Editing a minibinder against an avidin family protein from Endozoicomonas

Target sequence: MMKSFALSIATAFTLFTATSVIADTVANFTGTWINQRGSTLILEAADGHNLNGTFNTAVANTKSCIGKAVPLQGVHNGNAAAFSLSMESCGSPVTIALSGTLQVDENHQETLHTMDLVQWKGQESWKSKVIGTDTFVRAVK

Starting sequence of the 63-residue binder: MSYRYDKEKDVYYVTLDVIINGEPSTVDVIIDADKNVYGPGPDQSFVDSLEKALEEFEEAINQ

Structure prediction before any mutation:
Amino acid sequence: MMKSFALSIATAFTLFTATSVIADTVANFTGTWINQRGSTLILEAADGHNLNGTFNTAVANTKSCIGKAVPLQGVHNGNAAAFSLSMESCGSPVTIALSGTLQVDENHQETLHTMDLVQWKGQESWKSKVIGTDTFVRAVK
Amino acid sequence: MSYRYDKEKDVYYVTLDVIINGEPSTVDVIIDADKNVYGPGPDQSFVDSLEKALEEFEEAINQ
């Protein structure tokens, strides 16, 4: 008593039209970036998804913070990045969290657009934080 | 310090008096109904004068 299973393996070559974009060539966060106020962001893409670098503010209450590189650490994934830093001696203790994307236009101009949360020690939460946005471009040397 | 209220967006547009690099200056911020402050980006390290300016704004609107 044998009923044959006709198992038709239709090997459908599903044509994967990968609409994947240029994203992975853009693990190009490494380099020096400048915002519109002249603050400098130096990024280094580390192993895997890690970012390291420094931030140098051009604007502060006290001159002791201008020209002083502050270390930062974070992550990237595709063209997205998130990183943070701590400033010790710029008036109140400050943390800055940045989250954003690297965008490349039709002329190959690279822009890192971030949302930023600046947080410091204060008596009341809403008076000790600022939400901002920044646009970083490649430094021209 | 000056401000105006936008009833449609339920926000304040505020010009705050701050100290930048040891000098009197101003920054423009938007303050929403939840007291989120939207301003310049990560070079907000002049935070001591900004906090005092926000205290003055709060006193001006009597909140």

The target belongs to the avidin/streptavidin family. In the starting model, binder residues 35 to 39 run along a target strand at Ile131, and a binder helix lies against target Trp120, Trp126 and Lys127. The loop between them reaches target Arg37, Phe55 and Ile96, while another binder loop, around Asn21, meets target Val59 to Asn61. Every structure and outcome here is computed, and none is measured.

Each mutant is compared with the parent sequence, meaning the best binder so far.

What happens when Asp43, in the loop before the binder's helix, is changed to Asn?

Result: The mutant scores level with the parent sequence, which is retained. Asp43 forms a salt bridge with target Arg37 and a hydrogen bond with Ser39, whereas neutral Asn only rests against target Val59. The charge seems dispensable in this setting.

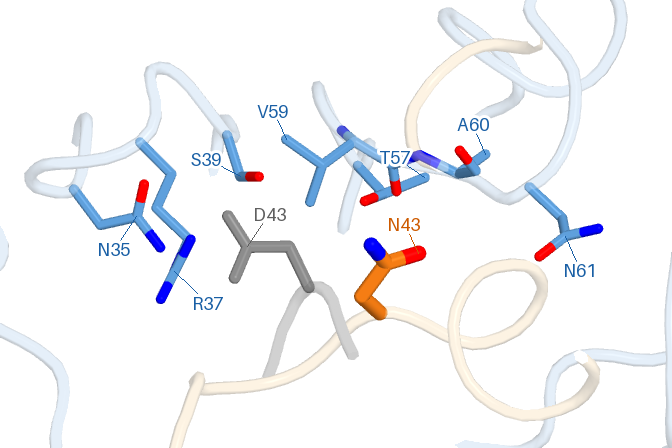
Asp43 to Asn near target Arg37, Ser39 and Val59, with the old side chain gray, the new one orange and target residues blue. These views use one predicted model apiece and draw its polar contacts as dashes; only those that persist from model to model count as bonds in the text.

What does the neighboring edit, Pro42 to Gly, do?

Result: It is predicted to improve binding, and the mutant becomes the parent sequence. Proline touches target Phe55, Ile96, Leu98, Asp116 and Asp134. Glycine gives up that packing but hydrogen-bonds through its backbone to target Asp134, and binder Asp48 gains contact with target Asn61. A smaller, more flexible residue may let the loop settle better.

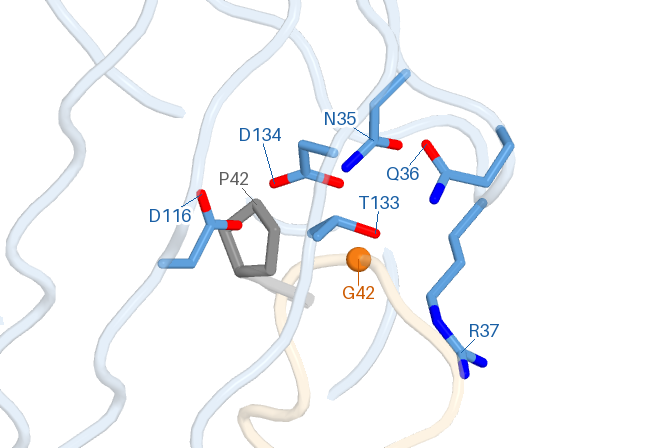
Pro42 to Gly near target Asp116 and Asp134, with the old binder overlaid on the new pose.

How do Asn21 to His, Asp43 to Ile and Glu55 to Arg fare together?

Result: The calculation strongly disfavors them and finds no reliable placement for the binder. In the parent sequence, Asn21 bonds to the target backbone at Ala58 and Ala60, Asp43 now bonds to target Asn35 and Ser39, and helix residue Glu55 touches target Lys127. Arginine might repel that lysine, but the three effects cannot be separated.

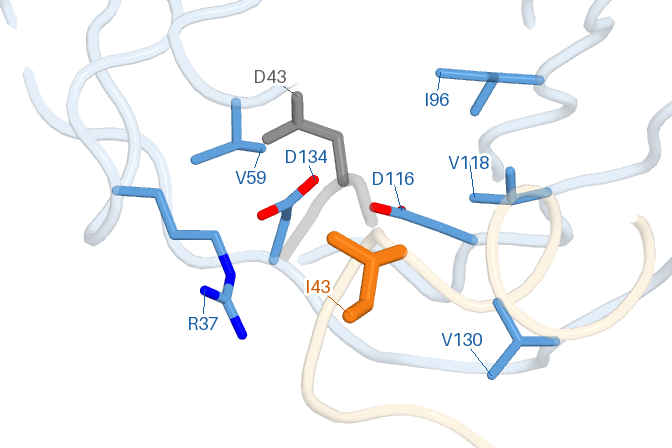
Asp43 to Ile near target Arg37, Val59 and Asp134, overlaid on the parent's pose.

What about combining Lys35 to Glu, Phe46 to Gln and Asp48 to Ile?

Result: This mutant scores far below the parent sequence. Binder strand position 35 leaves target Trp126, and loop position 46 moves from target Val59 and Ala60 to Met87 and Ile96. Ile48 cannot reproduce aspartate's hydrogen bonds to target Asn61 and Ser92. Binder Val47 and Leu50 also lose target Trp120, so the disruption seems widespread.

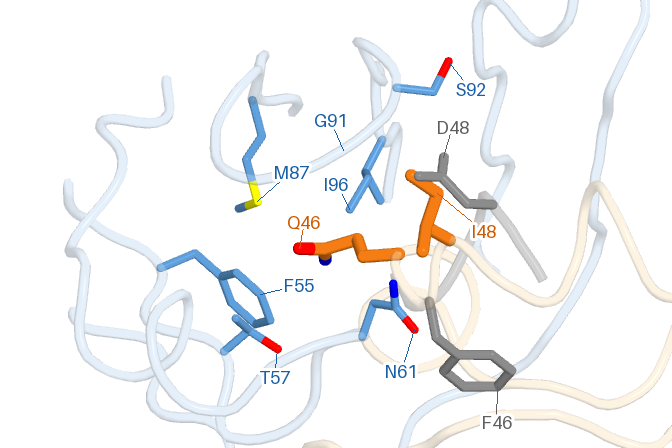
Phe46 to Gln and Asp48 to Ile near target Asn61, Met87, Ser92 and Ile96.

What follows from Lys35 to Ser alone?

Result: Predicted binding is essentially unchanged, and Lys35 stays. Both residues lie against target Trp126, suggesting that this parent needs neither lysine's length nor its charge.

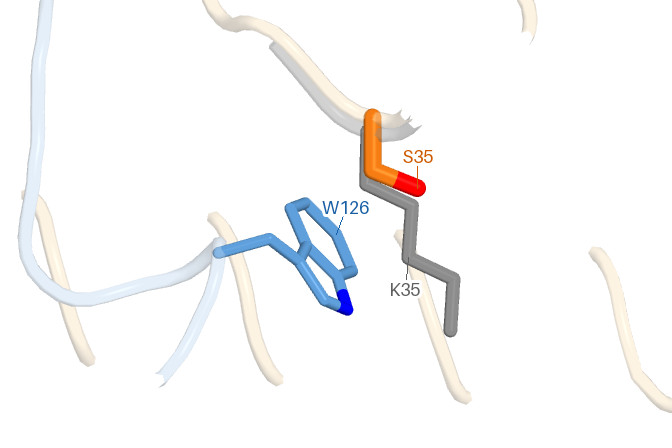
Lys35 to Ser beside target Trp126.

How does Val37 to His, in the same binder strand, compare?

Result: It is predicted to impair binding severely, leaving no trustworthy model of the complex. Val37 sits against target Trp126 while its backbone pairs with Ile131. Compact, branched valine suits a strand, and a larger, polar ring probably fits poorly here.

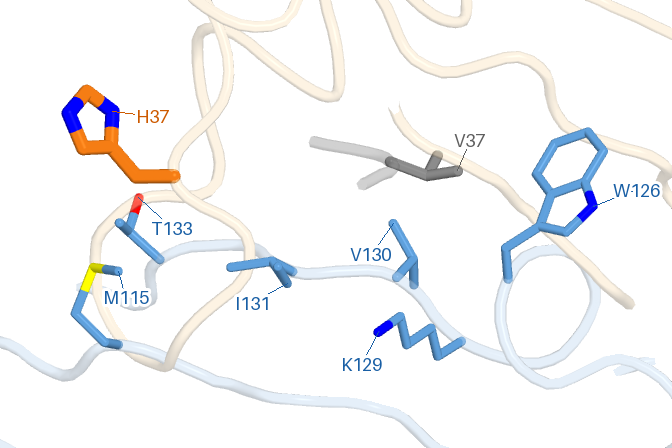
Val37 to His near target Trp126 and Ile131, overlaid on the parent's pose.

What is the effect of the loop edit Asn21 to Ser?

Result: The mutant is predicted to bind more weakly. Serine keeps the hydrogen bonds to target Ala60 but loses asparagine's contacts with Ala58 and Ile66. Binder Ile20 and Gly22 also let go of target Val59 and Asn61, so serine may be too short to hold the two loops together.

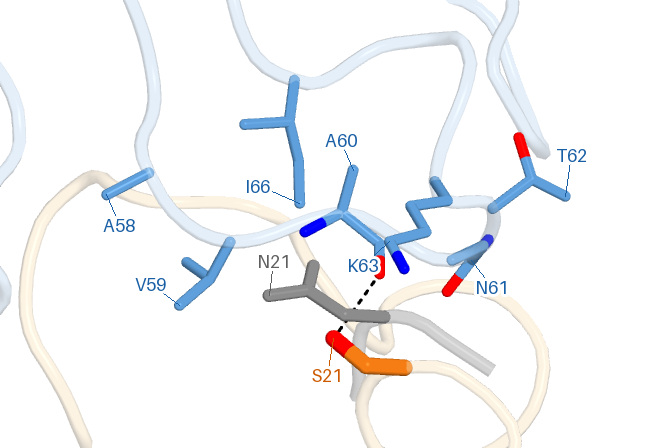
Asn21 to Ser near target Ala58, Ala60, Asn61 and Ile66.

Where do Tyr38 to Gln, Asp48 to Glu and Glu51 to Ala leave the design?

Result: It scores below the parent sequence. In the binder's strand, Gln38 only grazes target Ile131, against which tyrosine packs. Glu48 keeps target Ser92 but loses Asn61, and Ala51, in the helix, touches target Trp120 without glutamate's hydrogen bond. Any of these losses could contribute.

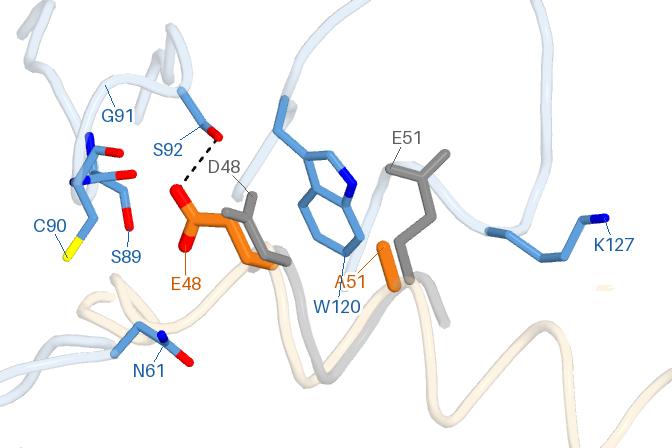
Asp48 to Glu and Glu51 to Ala near target Asn61, Ser92 and Trp120.

What does Tyr38 to Leu do by itself?

Result: The calculation heavily disfavors it, and the binder's position becomes uncertain. Hydrophobicity alone apparently cannot replace tyrosine against target Ile131. The contacts do not explain why the preceding mutant, with glutamine here, suffers less.

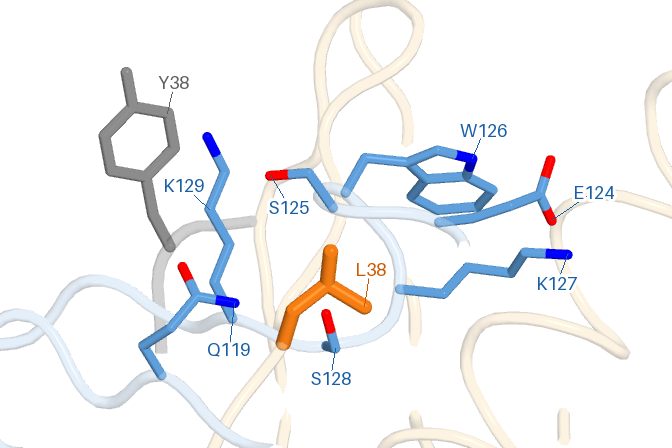
Tyr38 to Leu near target Trp126 and Lys129, overlaid on the parent's pose.

What comes of Lys35 to Arg, Asp43 to Leu and Phe57 to Glu?

Result: The mutant scores far below the parent sequence, with no dependable binding arrangement. Lys35 lies against target Trp126, which helix residue Phe57 only brushes. Leu43 cannot make aspartate's side-chain bonds to target Asn35 and Ser39, a plausible cost, though this combination does not isolate it.

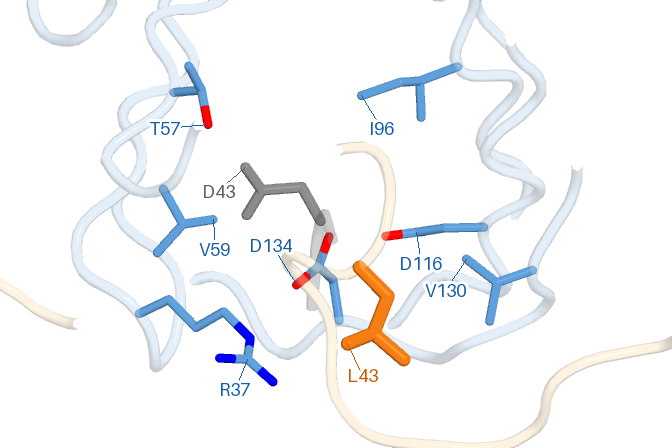
Asp43 to Leu near target Arg37, Val59 and Asp134, overlaid on the parent's pose.

Returning to the loop, how does Gly42 to Leu fare?

Result: It is predicted to impair binding. The backbone bond to target Asp134 disappears, leucine makes only glancing contact with target Arg37 and Val118, and binder Asp48 stops packing against target Asn61. Like the proline comparison, this suggests that the loop does best without a side chain here.

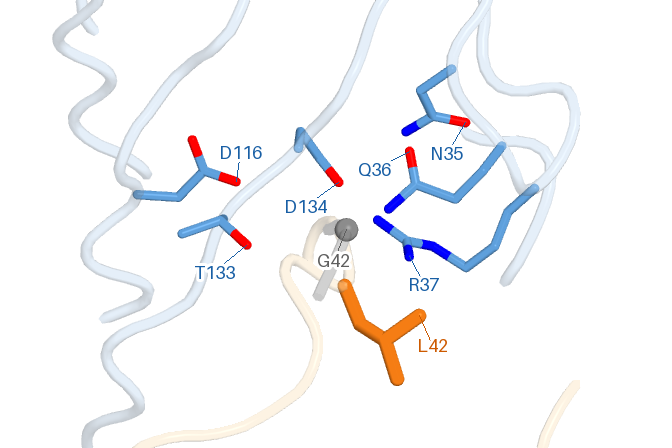
Gly42 to Leu near target Arg37, Asp116 and Asp134.

What happens with Glu51 to Phe in the helix?

Result: Much weaker binding is predicted. Phenylalanine still touches target Trp120 but cannot accept a hydrogen bond as glutamate does. Losing that bond, adding bulk, or both may outweigh the contact between aromatic rings.

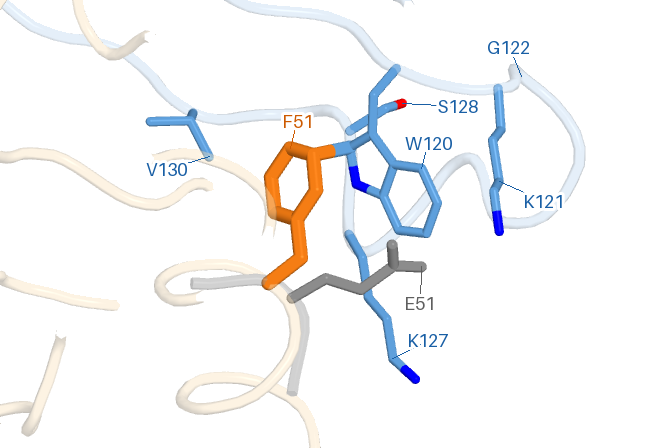
Glu51 to Phe near target Trp120 and Lys127.

One helical turn along, what does Glu55 to His do?

Result: It is strongly disfavored by the calculation. Histidine leaves target Lys127 for Gln123 and Trp126, hydrogen-bonding to the latter. Meanwhile, binder Leu50 loses target Trp120 and binder Leu54 loses target Lys127. The new bond seems to come at the expense of the helix's wider fit.

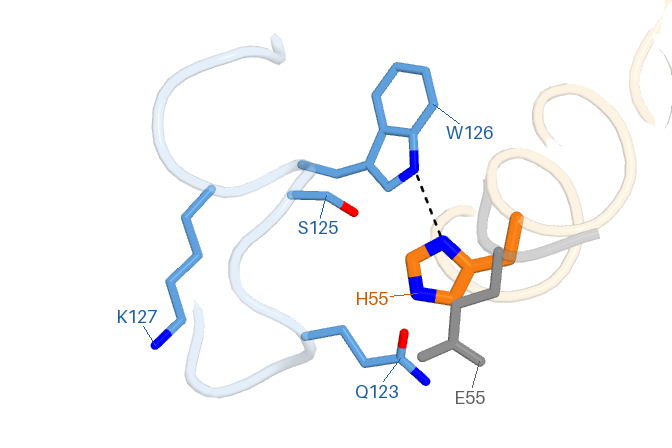
Glu55 to His near target Gln123, Trp126 and Lys127.

How does the single edit Asp43 to Met compare?

Result: The mutant scores far below the parent sequence and cannot be placed with confidence. Methionine is a poor substitute for aspartate's bonds to target Asn35 and Ser39. Since asparagine is tolerated in the starting design, small size and polarity may matter more than charge.

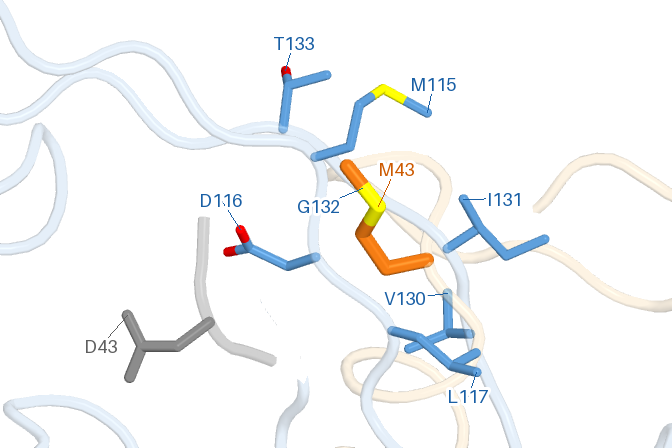
Asp43 to Met near target Asp116, Val130 and Ile131, overlaid on the parent's pose.

What about Val37 to Trp?

Result: A large loss of binding is predicted, with no convincing complex. Tryptophan, like histidine, is bulkier than valine. Both outcomes suggest limited room where the binder's strand meets target Trp126 and Ile131.

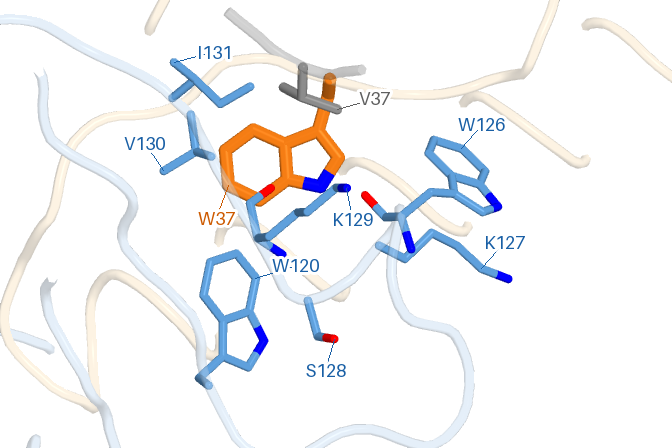
Val37 to Trp near target Trp126 and Ile131, overlaid on the parent's pose.

How do the loop edits Asn21 to Gln, Gln44 to Pro and Ser45 to Gln act together?

Result: The mutant is predicted to bind more tightly and becomes the parent sequence. Gln21 keeps a bond to target Ala60 and now reaches Asn61 and Lys63, although binder Ile20 and Gly22 lose contacts.

Positions 44 and 45 previously only skim the target. Now Pro44 nestles against target Thr57, Ala60, Met87 and Cys90 and bonds backbone to backbone with Asn61, while Gln45 rests on target Val59. Proline may steady the loop, but the gain belongs to the three edits jointly.

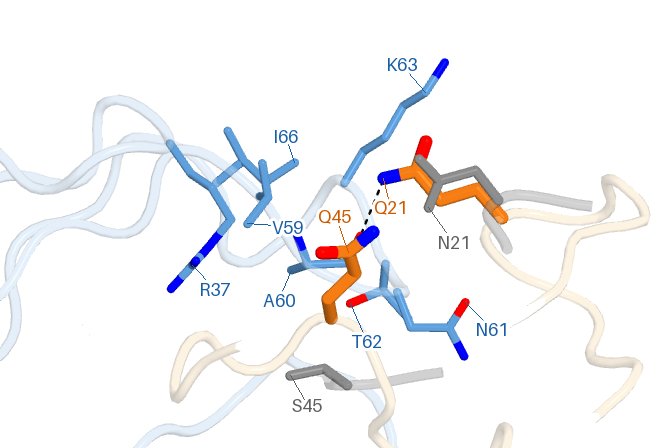
Asn21 to Gln and Ser45 to Gln near target Val59, Ala60, Asn61 and Lys63, with the old binder overlaid on the new pose.

What does Lys35 to Ser do in this parent?

Result: This time the mutant scores far below the parent sequence. Serine still touches target Trp126, but distant binder Gln21 loses its bonds to target Ala60 and Asn61. The local contacts do not explain this, and it shows that an edit's effect can depend on the rest of the sequence.

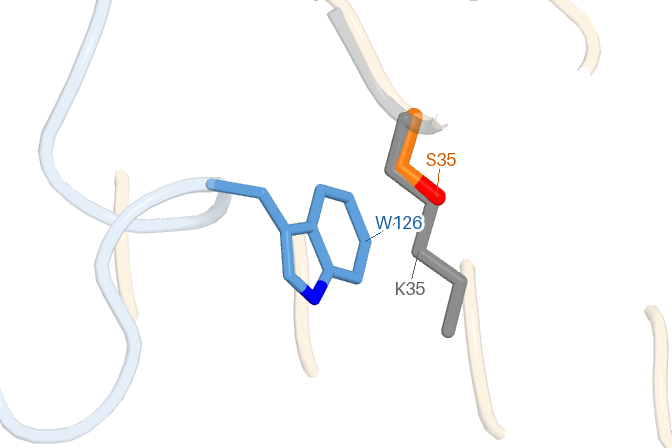
Lys35 to Ser beside target Trp126.

What if Lys35 to Ser is accompanied by Glu51 to Ser and Glu56 to Ser?

Result: The combination is predicted to impair binding greatly. Ser35 stays against target Trp126. Ser51 hydrogen-bonds to target Trp120 and the Lys127 backbone but loses glutamate's packing, and helix position 56 has no lasting target contact either way. Binder Gln21 and Val47 lose bonds to target Asn61. Ser35 alone is already costly, so the helix edits' share is unknown.

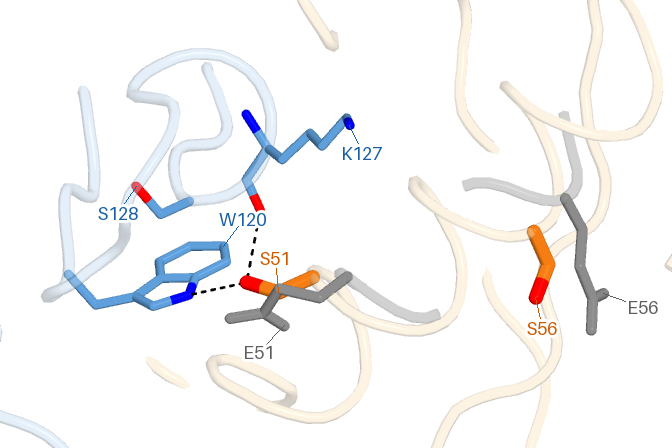
Glu51 to Ser and Glu56 to Ser, with target Trp120, Lys127 and Ser128.

What is the effect of Pro44 to Leu?

Result: The mutant is predicted to bind much more weakly. Leucine keeps the backbone bond to target Asn61 and the contact with Met87 but loses Thr57, Ala60 and Cys90. Binder Asp43, Val47 and Asp48 also shed contacts, suggesting that proline's compact ring both fits this patch and shapes the loop.

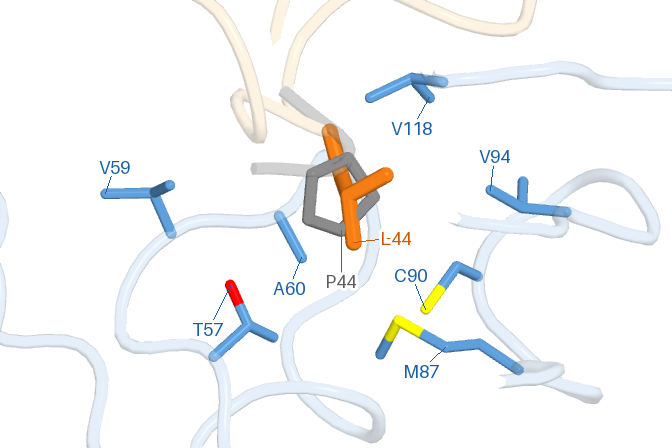
Pro44 to Leu near target Thr57, Ala60, Met87 and Cys90.

The best design carries Asn21 to Gln, Pro42 to Gly, Gln44 to Pro and Ser45 to Gln. It scores far above the start, and its interface is modelled with confidence.

Final sequence: MSYRYDKEKDVYYVTLDVIIQGEPSTVDVIIDADKNVYGPGGDPQFVDSLEKALEEFEEAINQ

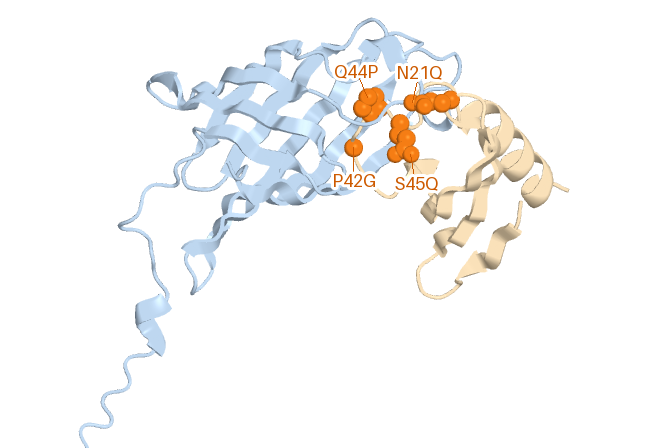
The whole final complex, with the target pale blue, the binder pale orange and side chains that differ from the start as orange spheres.

Against this target, the predictions favor a binder strand paired with target Ile131, with compact Val37 against target Trp126 and Tyr38 against target Ile131. They disfavor bulky rings at binder position 37 and leucine at 38, and they favor keeping Lys35 in the final design.

In the following loop, the calculation prefers Gly42, a small polar residue at 43 facing target Asn35, Arg37 and Ser39, and Pro44 against target Thr57, Ala60, Met87 and Cys90. It disfavors leucine at binder positions 42 and 44 and large hydrophobic side chains at 43. Binder Asp48 supplies hydrogen bonds to target Ser92, while binder position 21 appears to suit an amide long enough to engage the target loop around Ala60.

Along the helix, the favored design has Leu50 and Leu54 against target Trp120 and Trp126, Glu51 hydrogen-bonded to target Trp120, and Glu55 and Glu58 beside target Lys127. The leucines and Glu58 are never edited, so their roles rest on modelled contacts alone. The predictions favor keeping the glutamates at 51 and 55 over the aromatic replacements tried there.